Designing a nanobody against a DUF6881 domain-containing protein

The target is a DUF6881 domain-containing protein from Hyphomicrobiales: MVKSYKNRLGVTYYLPDFGPPARWLMSVTPGGADLPTLYYFECDAQNLGRRAIHIYADGRMLLAYPGGLDGDHLPEGELPTVEEAEHDGLQTREIAKAEFDALWAALSRLEGTDELRAGG

The starting nanobody, numbered sequentially along its chain, is: QVQLVESGGGLVQPGGSLRLSCAASGFIDSFIYMAWFRQAPGKEREGVSWLIVISDTTTYVDSVKDRFTISRHNANNTVYLQMNMLKPEDTAIYYCAATDPERRRSTGGNAYYWGQGTQVTVSS

A model of the two together, with the target as the first chain:
Amino acid sequence: MVKSYKNRLGVTYYLPDFGPPARWLMSVTPGGADLPTLYYFECDAQNLGRRAIHIYADGRMLLAYPGGLDGDHLPEGELPTVEEAEHDGLQTREIAKAEFDALWAALSRLEGTDELRAGG
Amino acid sequence: QVQLVESGGGLVQPGGSLRLSCAASGFIDSFIYMAWFRQAPGKEREGVSWLIVISDTTTYVDSVKDRFTISRHNANNTVYLQMNMLKPEDTAIYYCAATDPERRRSTGGNAYYWGQGTQVTVSS
């Protein structure tokens, strides 16, 4: 089932139902005007990003998750695998679940929500 | 008010090393993360290395990985960037940056406290 959501800029985006978390990824990009330079993703087995952390070149740190009205949107489709990203010249690596969860928990605590941690 | 002051830049030959320091006045233990950026002449400022204080992790762009090491010394509120095996393409002004819990969601797009920069020149 596909559901619609809005991000912090009022832009509507559509997400499928996610499977259980399967891997955690981190990407480094050049960034740009209003674009993140670091992306952290929690992905299901089909590489759909269930949660994300965006760190911007100007220092903003925003969360992305379904129903997060004050956050960023999630990718509507599958993320590249590490192998695909490397072939495309993108700096992406798999990270430990604990690395993602620690950063997520700290940032979610600062926003005053206790539901940001997903079961494994 | 938070102030960040970089030091340790200079002129060095290719293959040489430098250690940059970023002294923070204020609440360094409350920073969410600290970072080094650089800007070469005629180029946009780019991220180099990040220390995510909350999760105690470090990240580097591929071009400096295994040559640069970011670290923090709690006793003197200082962040370091150890730069080894320097190359001419590392020539840039290096900036220290940090964000704290209150600035991380700035709507004005200015969530960092920035230093004034320190020049690194790698020349044969």

All structures and outcomes here are computed predictions rather than measurements, and real binding may differ.

1. Would p.Thr59Leu with p.Gly109Tyr be a step backward for this binder? Yes, predicted binding worsens greatly, and the starting design remains the running best. Binder Thr59, in CDR2, rests against target Met26, while Gly109 in CDR3 only grazes target Asp58 and Arg60. The mutant has no reliable placement on the target, so its contacts are unknown. Both substitutions add bulk, and either might crowd the interface.

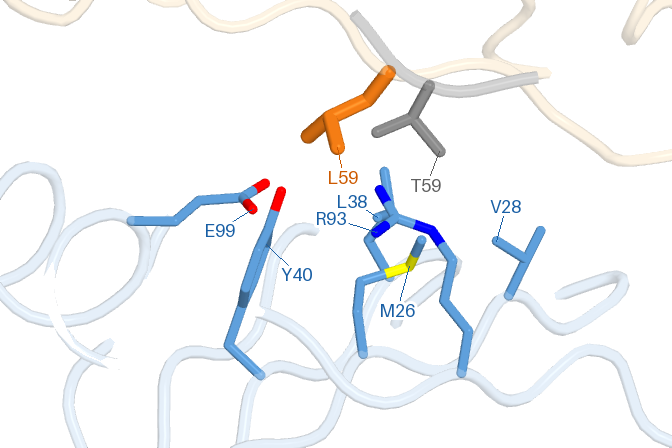
The p.Thr59Leu site, with the old side chain gray, the new one orange and target residues, including Met26 and Arg93, blue. Each close-up shows one of several predicted models, with close polar atoms joined by dashes; the text follows the consensus of the predictions, so the two can differ.

2. Is the predicted effect of p.Ile52Asp with p.Arg104Ser beneficial, detrimental, or neutral? Detrimental. In the running best, CDR3 Arg104 hydrogen-bonds to the backbone of target Met61 through its own backbone and side chain, and lies against target Met61, Leu107 and Leu110. Serine lacks that reach, while aspartate at binder position 52 brings a charge near target Tyr40 and Leu103. Either could explain why the mutant's position becomes uncertain.

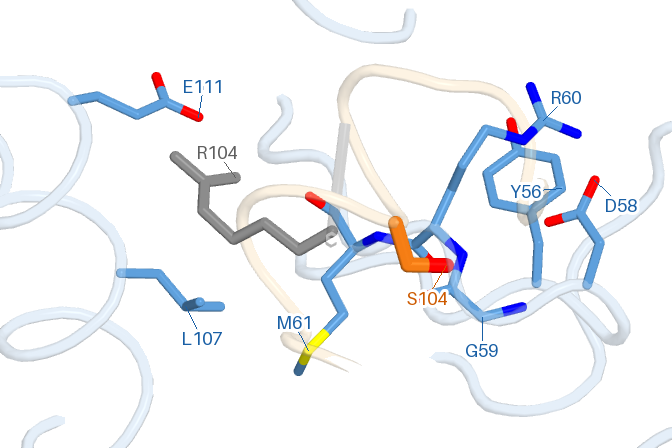
The p.Arg104Ser site near target Met61, Leu107 and Glu111, with the mutant overlaid on the earlier design's pose.

3. If the binder carried p.Ile32Trp and p.Arg105Met, would its predicted binding get stronger? No, it would weaken sharply, with no convincing docked arrangement. CDR1 Ile32 sits against target Met61 and Leu110, where tryptophan may be too large. CDR3 Arg105 touches target Leu62 and Glu111 and hydrogen-bonds to the backbone of target Asp70. Methionine offers that acidic patch neither a positive charge nor a side-chain hydrogen-bond donor.

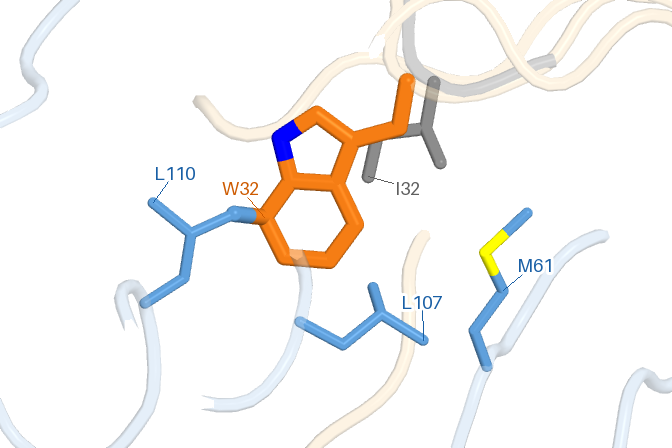
The p.Ile32Trp site with target Met61, Leu107 and Leu110.

4. Would combining p.Ile32Arg, p.Trp50Gln, p.Thr99Ala and p.Arg104Lys set the binder back? Yes, modelled binding is much worse, and the complex is too uncertain to read. Binder Trp50 normally covers target Val28 and Leu38, so replacing it and Ile32 puts polar groups at hydrophobic contacts. Lysine keeps the charge of binder Arg104 but lacks its branched hydrogen-bonding tip, while binder Thr99 has little contact to lose. No single substitution can take the blame.

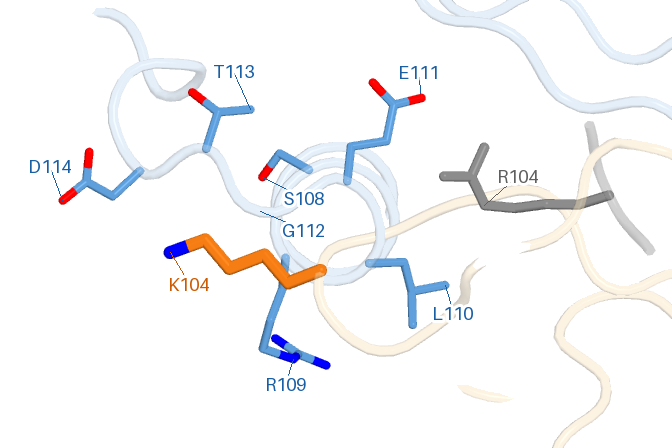
The p.Arg104Lys site with target Arg109, Leu110 and Glu111, the mutant superimposed on the earlier design's pose.

5. Which word fits p.Trp50Arg, p.Thr57Ile, p.Arg104Asn and p.Gly109Asp together: beneficial, detrimental, or neutral? Strongly detrimental, by prediction. The binder again gives up Trp50 and Arg104. It also trades the hydroxyl of Thr57, beside target Glu99, for hydrocarbon, and gains a negative charge near target Asp58. Each is a plausible mismatch, but without a dependable bound structure these remain inferences.

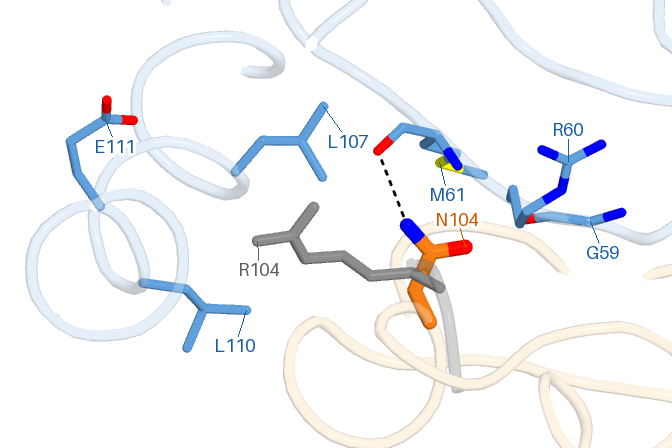
The p.Arg104Asn site with target Met61, Leu107, Leu110 and Glu111.

6. With p.Ser106Gln and p.Tyr112Phe, would the binder hold the target more tightly? No, predicted binding stays about the same, and the running best is unchanged. Like the tyrosine, binder Phe112 lies against target Asp58 and Gly59 and makes a backbone hydrogen bond to Asp58, suggesting that the hydroxyl is dispensable. It also reaches target Ala57. Binder residue 106 loses its faint contact with target Arg60, and binder Arg104 loses its backbone-to-backbone bond with target Met61, at no clear net cost.

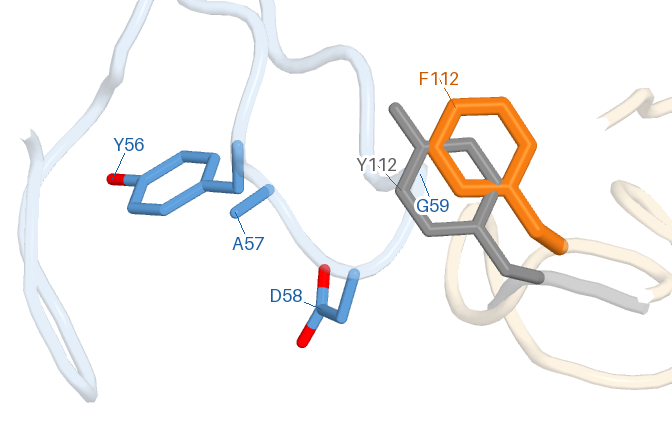
The p.Tyr112Phe site with target Tyr56, Ala57, Asp58 and Gly59.

7. Would p.Ile54Leu with p.Thr59Arg be a step backward? Yes, a large one in predicted binding, leaving no trustworthy placement. These CDR2 positions touch target Ala106 and Met26, respectively. Both leucine and arginine at binder position 59 have now appeared in much poorer mutants. Space there may be limited, although neither substitution is tested alone.

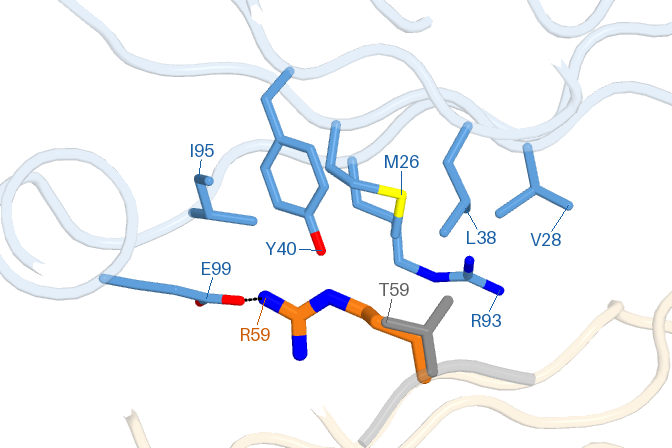
The p.Thr59Arg site with target Met26, Tyr40, Arg93 and Glu99.

8. Should p.Arg104Asn with p.Ser106Trp be called beneficial, detrimental, or neutral? Detrimental, with a large computed loss. Asparagine is probably too short to span target Met61, Leu107 and Leu110 as binder Arg104 does. Tryptophan also adds a large ring where binder Ser106 merely brushes target Arg60. The mutant settles into no clear position, and the two effects cannot be separated.

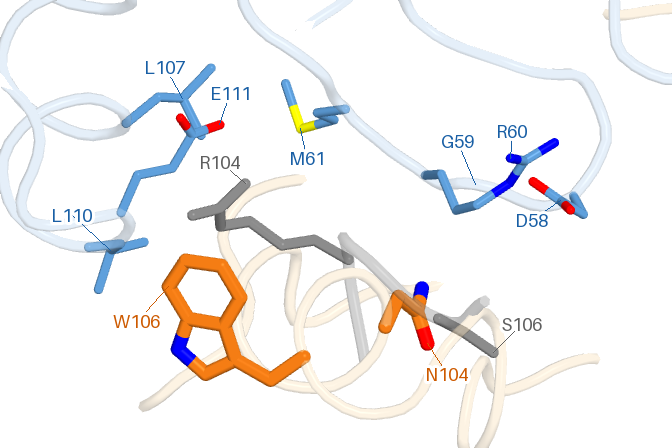
The p.Arg104Asn and p.Ser106Trp sites with target Arg60, Met61, Leu107 and Leu110.

9. If the binder carried p.Thr99Ser and p.Gly108Tyr, would its binding get stronger? Yes, it is predicted to, and this mutant becomes the running best. Binder Ser99 only skims target Gly59 and Met61, as the threonine does, and binder residue 108 makes no lasting target contact before or after. The contacts do not explain the gain, though a change in the shape or flexibility of CDR3 is possible.

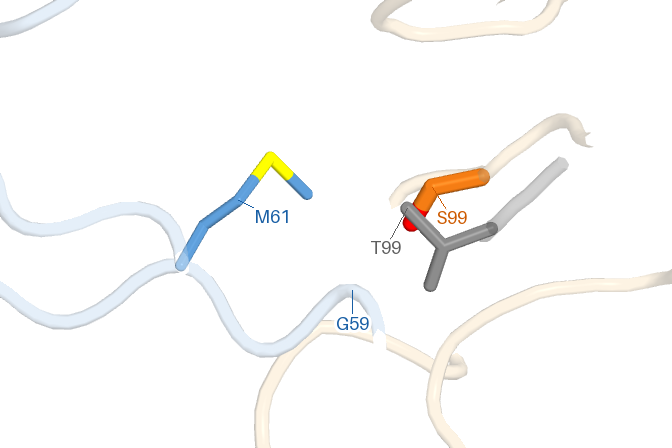
The p.Thr99Ser site with target Gly59 and Met61.

10. Would p.Tyr33Leu with p.Thr57Ser be a step backward? No, the prediction is a large step forward, and both join the running best. Binder Leu33 keeps the tyrosine's contacts with target Ile55 and Met61, and binder Ser57 keeps the threonine's hydrogen bond to target Glu99. The gains appear elsewhere: binder Ile52 now presses on target Leu103, and binder Arg104 meets target Leu107 and hydrogen-bonds to its backbone. The smaller side chains may let the binder sit closer to this helix.

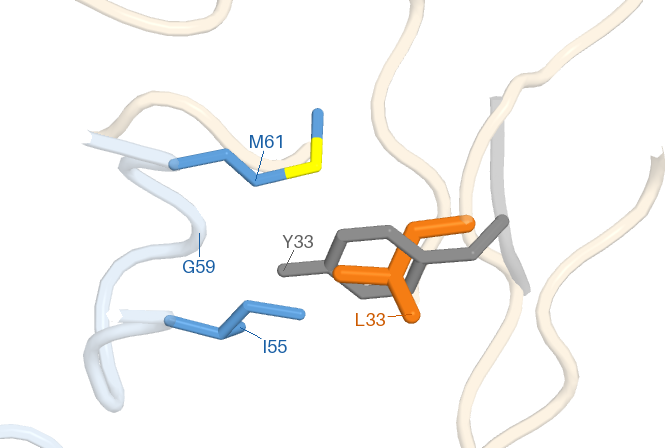
The p.Tyr33Leu site with target Ile55, Gly59 and Met61.

11. Is p.Asn110Arg with p.Tyr112Met beneficial, detrimental, or neutral? Severely detrimental in the prediction, so neither is kept. Binder Arg110 gains only a glancing contact with target Asp58. Binder Met112 still touches target Gly59 but loses the tyrosine's hold on target Ala57 and Asp58. Further off, binder Leu33 leaves target Ile55, and binder Arg104 loses its hydrogen bonds to target Met61, suggesting that the disturbance spreads across the interface.

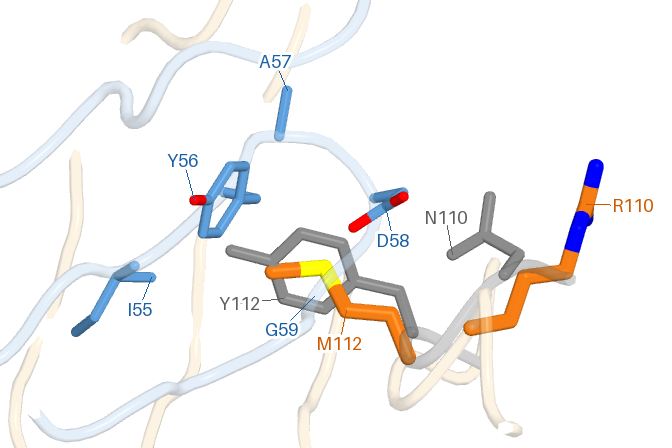
The p.Tyr112Met and p.Asn110Arg sites with target Ile55, Ala57, Asp58 and Gly59.

12. If the binder carried p.Ile28Leu, p.Ile54Val, p.Pro101Leu and p.Ser106Leu, would it bind more strongly? Yes, modelled binding improves, and all four enter the running best. Where binder Pro101 touches only target Leu110, leucine also reaches target Leu107 and Arg109. The other contacts stay as they are: binder residue 28 has no steady partner, 54 meets target Ala102, and 106 grazes target Arg60. Wider hydrophobic contact by Leu101 is a likely contributor, but no mutant isolates it.

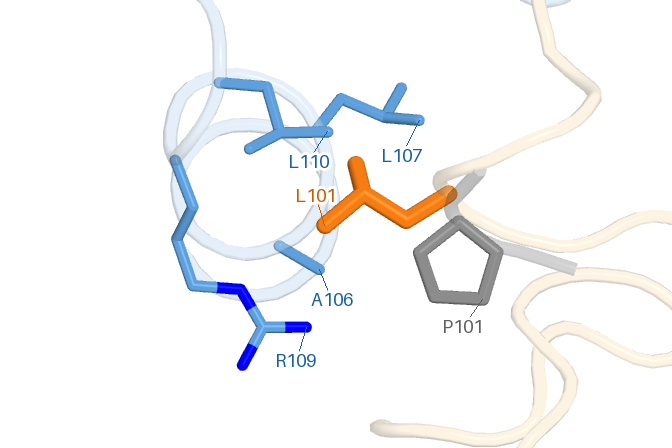
The p.Pro101Leu site with target Ala106, Leu107, Arg109 and Leu110.

13. Would p.Leu33Arg with p.Leu101Pro set the binder back? Yes, expected binding falls steeply, with no credible docking, and the running best stands. Restoring proline presumably gives up the wider contact of binder Leu101, yet earlier designs dock with proline there. Suspicion therefore leans toward binder Arg33, which would push a charge against hydrophobic target Ile55 and Met61.

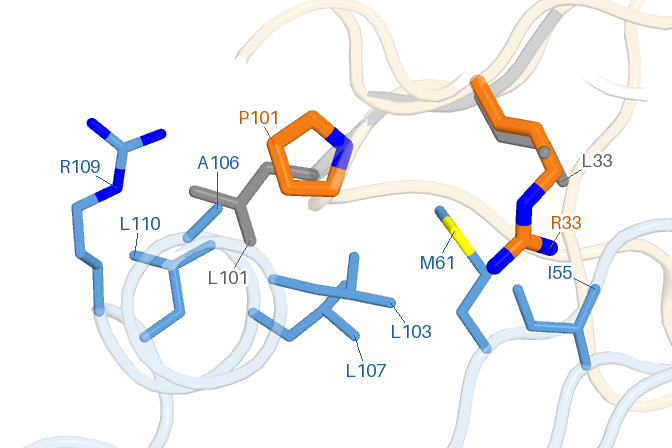
The p.Leu33Arg and p.Leu101Pro sites near target Ile55, Met61, Leu107 and Leu110, with the mutant overlaid on the earlier design's pose.

14. Which word describes p.Arg105Leu with p.Tyr112Gln: beneficial, detrimental, or neutral? Detrimental, by a wide predicted margin, and the pair is dropped. Binder Arg105 forms salt bridges with target Asp70 and Glu111 and leans on target Leu62, all of which leucine loses. Binder Gln112 loses target Ala57 and trades the backbone bond with target Asp58 for a bond to the backbone of Gly59. The binder shifts, bringing its Val54 onto target Ala106 and its Ser99 onto target Met61. That apparently cannot offset the hydrogen bonds lost from binder Ser99 to target Gly59 and from binder Arg104 to target Met61.

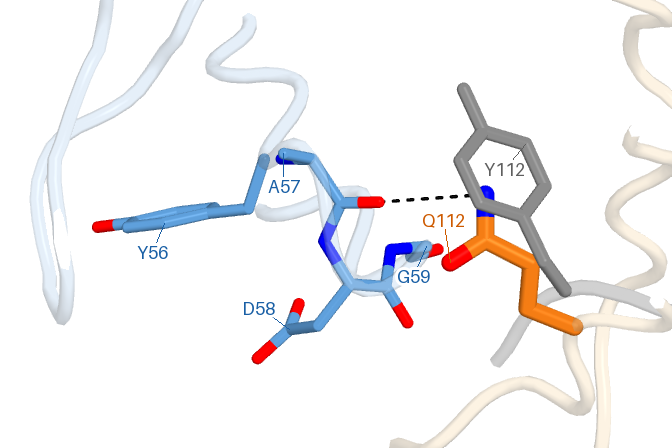
The p.Tyr112Gln site with target Tyr56, Ala57, Asp58 and Gly59.

15. With p.Leu33Phe and p.Tyr112Leu, would binding get stronger? No, it is expected to stay about the same, so neither is carried forward. Binder Phe33 still covers target Ile55 and Met61. Binder Leu112 stays against target Asp58 and Gly59, though without the backbone bond or the Ala57 contact. Binder Val54 moves from target Ala102 to Leu103 and Ala106, binder Ser55 meets target Glu99, and binder Arg104 loses a salt bridge to target Glu111. These gains and losses may roughly cancel.

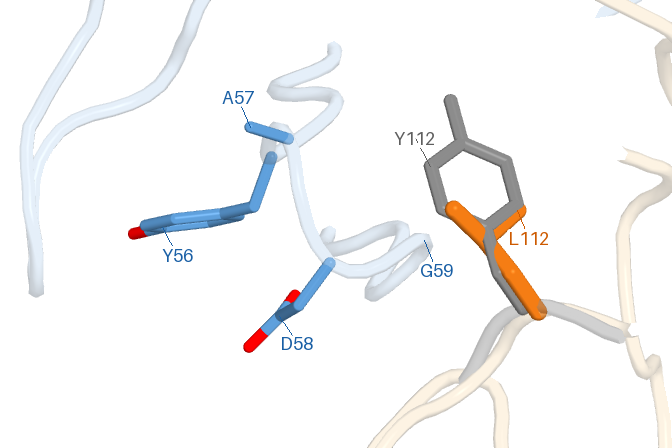
The p.Tyr112Leu site with target Tyr56, Ala57, Asp58 and Gly59.

16. Would p.Leu33Thr, p.Ser57Lys, p.Ser99Gly and p.Leu101Gln together be a step backward? Yes, computed binding is far worse, and none is kept. Both binder leucines give way to polar residues at largely hydrophobic sites. Binder Ser57 and Ser99, which hydrogen-bond to target Glu99 and the backbone of target Gly59 respectively, also lose their hydroxyls. Lysine could in principle pair with that glutamate, but the mutant's placement is too doubtful to tell.

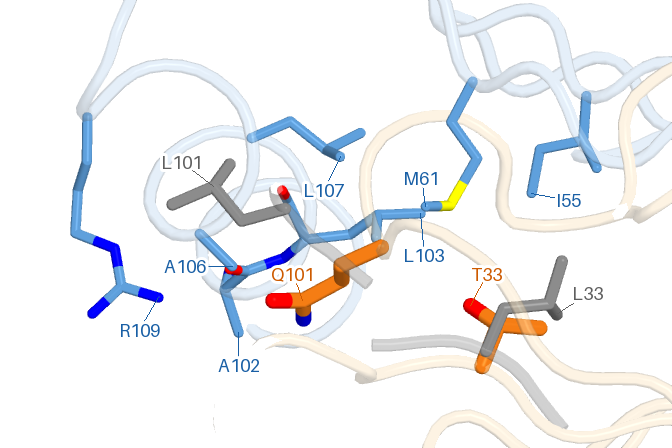
The p.Leu101Gln and p.Leu33Thr sites near target Ile55, Met61, Leu107 and Arg109, the mutant superimposed on the earlier design's pose.

17. Is the combination of p.Ile52Tyr, p.Ser57His, p.Asp100Tyr and p.Arg105Tyr beneficial, detrimental, or neutral? Heavily detrimental in the prediction, leaving the running best in place. Rings may not fit where binder Ile52 meets target Leu103 and binder Ser57 meets target Glu99. Tyrosine also cannot reproduce the salt bridges of binder Arg105, while binder Asp100 scarcely contacts target Met61. With no well-defined complex, the cause stays open.

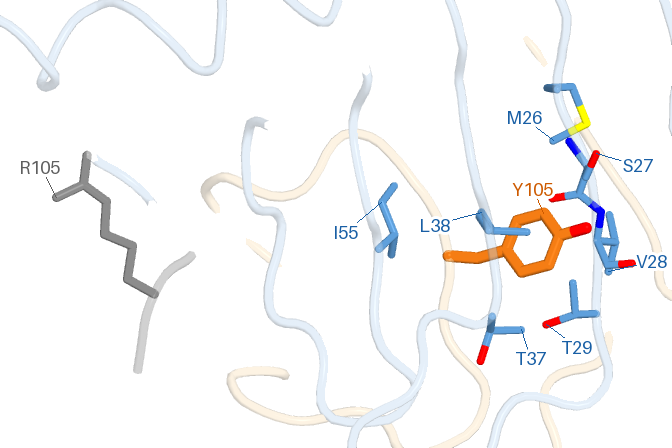
The p.Arg105Tyr site with target Met26, Val28, Thr37 and Leu38, the mutant overlaid on the earlier design's pose.

The best design overall is mutant 12: QVQLVESGGGLVQPGGSLRLSCAASGFLDSFILMAWFRQAPGKEREGVSWLIVVSDSTTYVDSVKDRFTISRHNANNTVYLQMNMLKPEDTAIYYCAASDLERRRLTYGNAYYWGQGTQVTVSS

It carries p.Ile28Leu, p.Tyr33Leu, p.Ile54Val, p.Thr57Ser, p.Thr99Ser, p.Pro101Leu, p.Ser106Leu and p.Gly108Tyr. Its predicted binding is far better than the starting design's, and its interface is modelled with confidence.

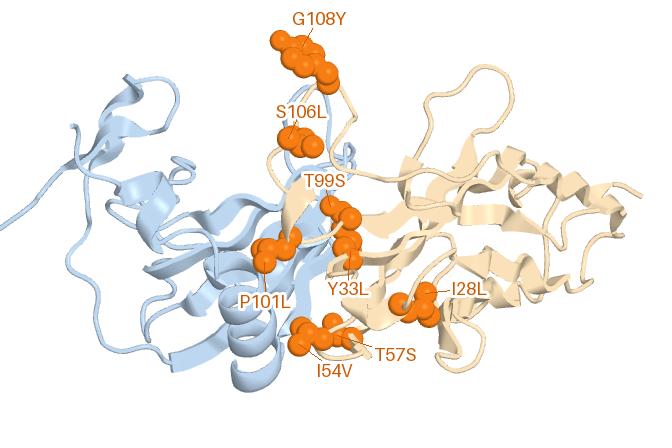
The whole final complex, with the target pale blue, the binder pale orange and side chains that differ from the start as orange spheres.

The predictions favor a binder that covers the target's hydrophobic surface with nonpolar side chains. Binder Ile32, Leu33, Ile52 and Leu101 share the patch formed by target Ile55, Met61, Leu103, Leu107 and Leu110, while binder Trp50 covers target Val28, Thr37 and Leu38. They also favor arginine at binder positions 104 and 105, pairing with target Asp70 and Glu111, with Arg104 bonding to the target backbone at Met61 and Leu107.

Small hydroxyl-bearing residues appear to suit binder positions 57, 59 and 99, which hydrogen-bond to target Glu99, Arg93 and Gly59 respectively, and the binder's framework residues Tyr60 and Asp62 hold target Gln91. At binder position 112, tyrosine lies along target Ala57 to Gly59. Phenylalanine and leucine seem tolerated there, whereas methionine and glutamine occur only in much poorer mutants.

Because every mutant combines substitutions, the lesson for any one position is an inference. On that footing, the predictions favor keeping both CDR3 arginines, avoiding charged or polar replacements at binder positions 32, 33, 50, 52 and 101, and avoiding extra bulk at 32, 57 and 59.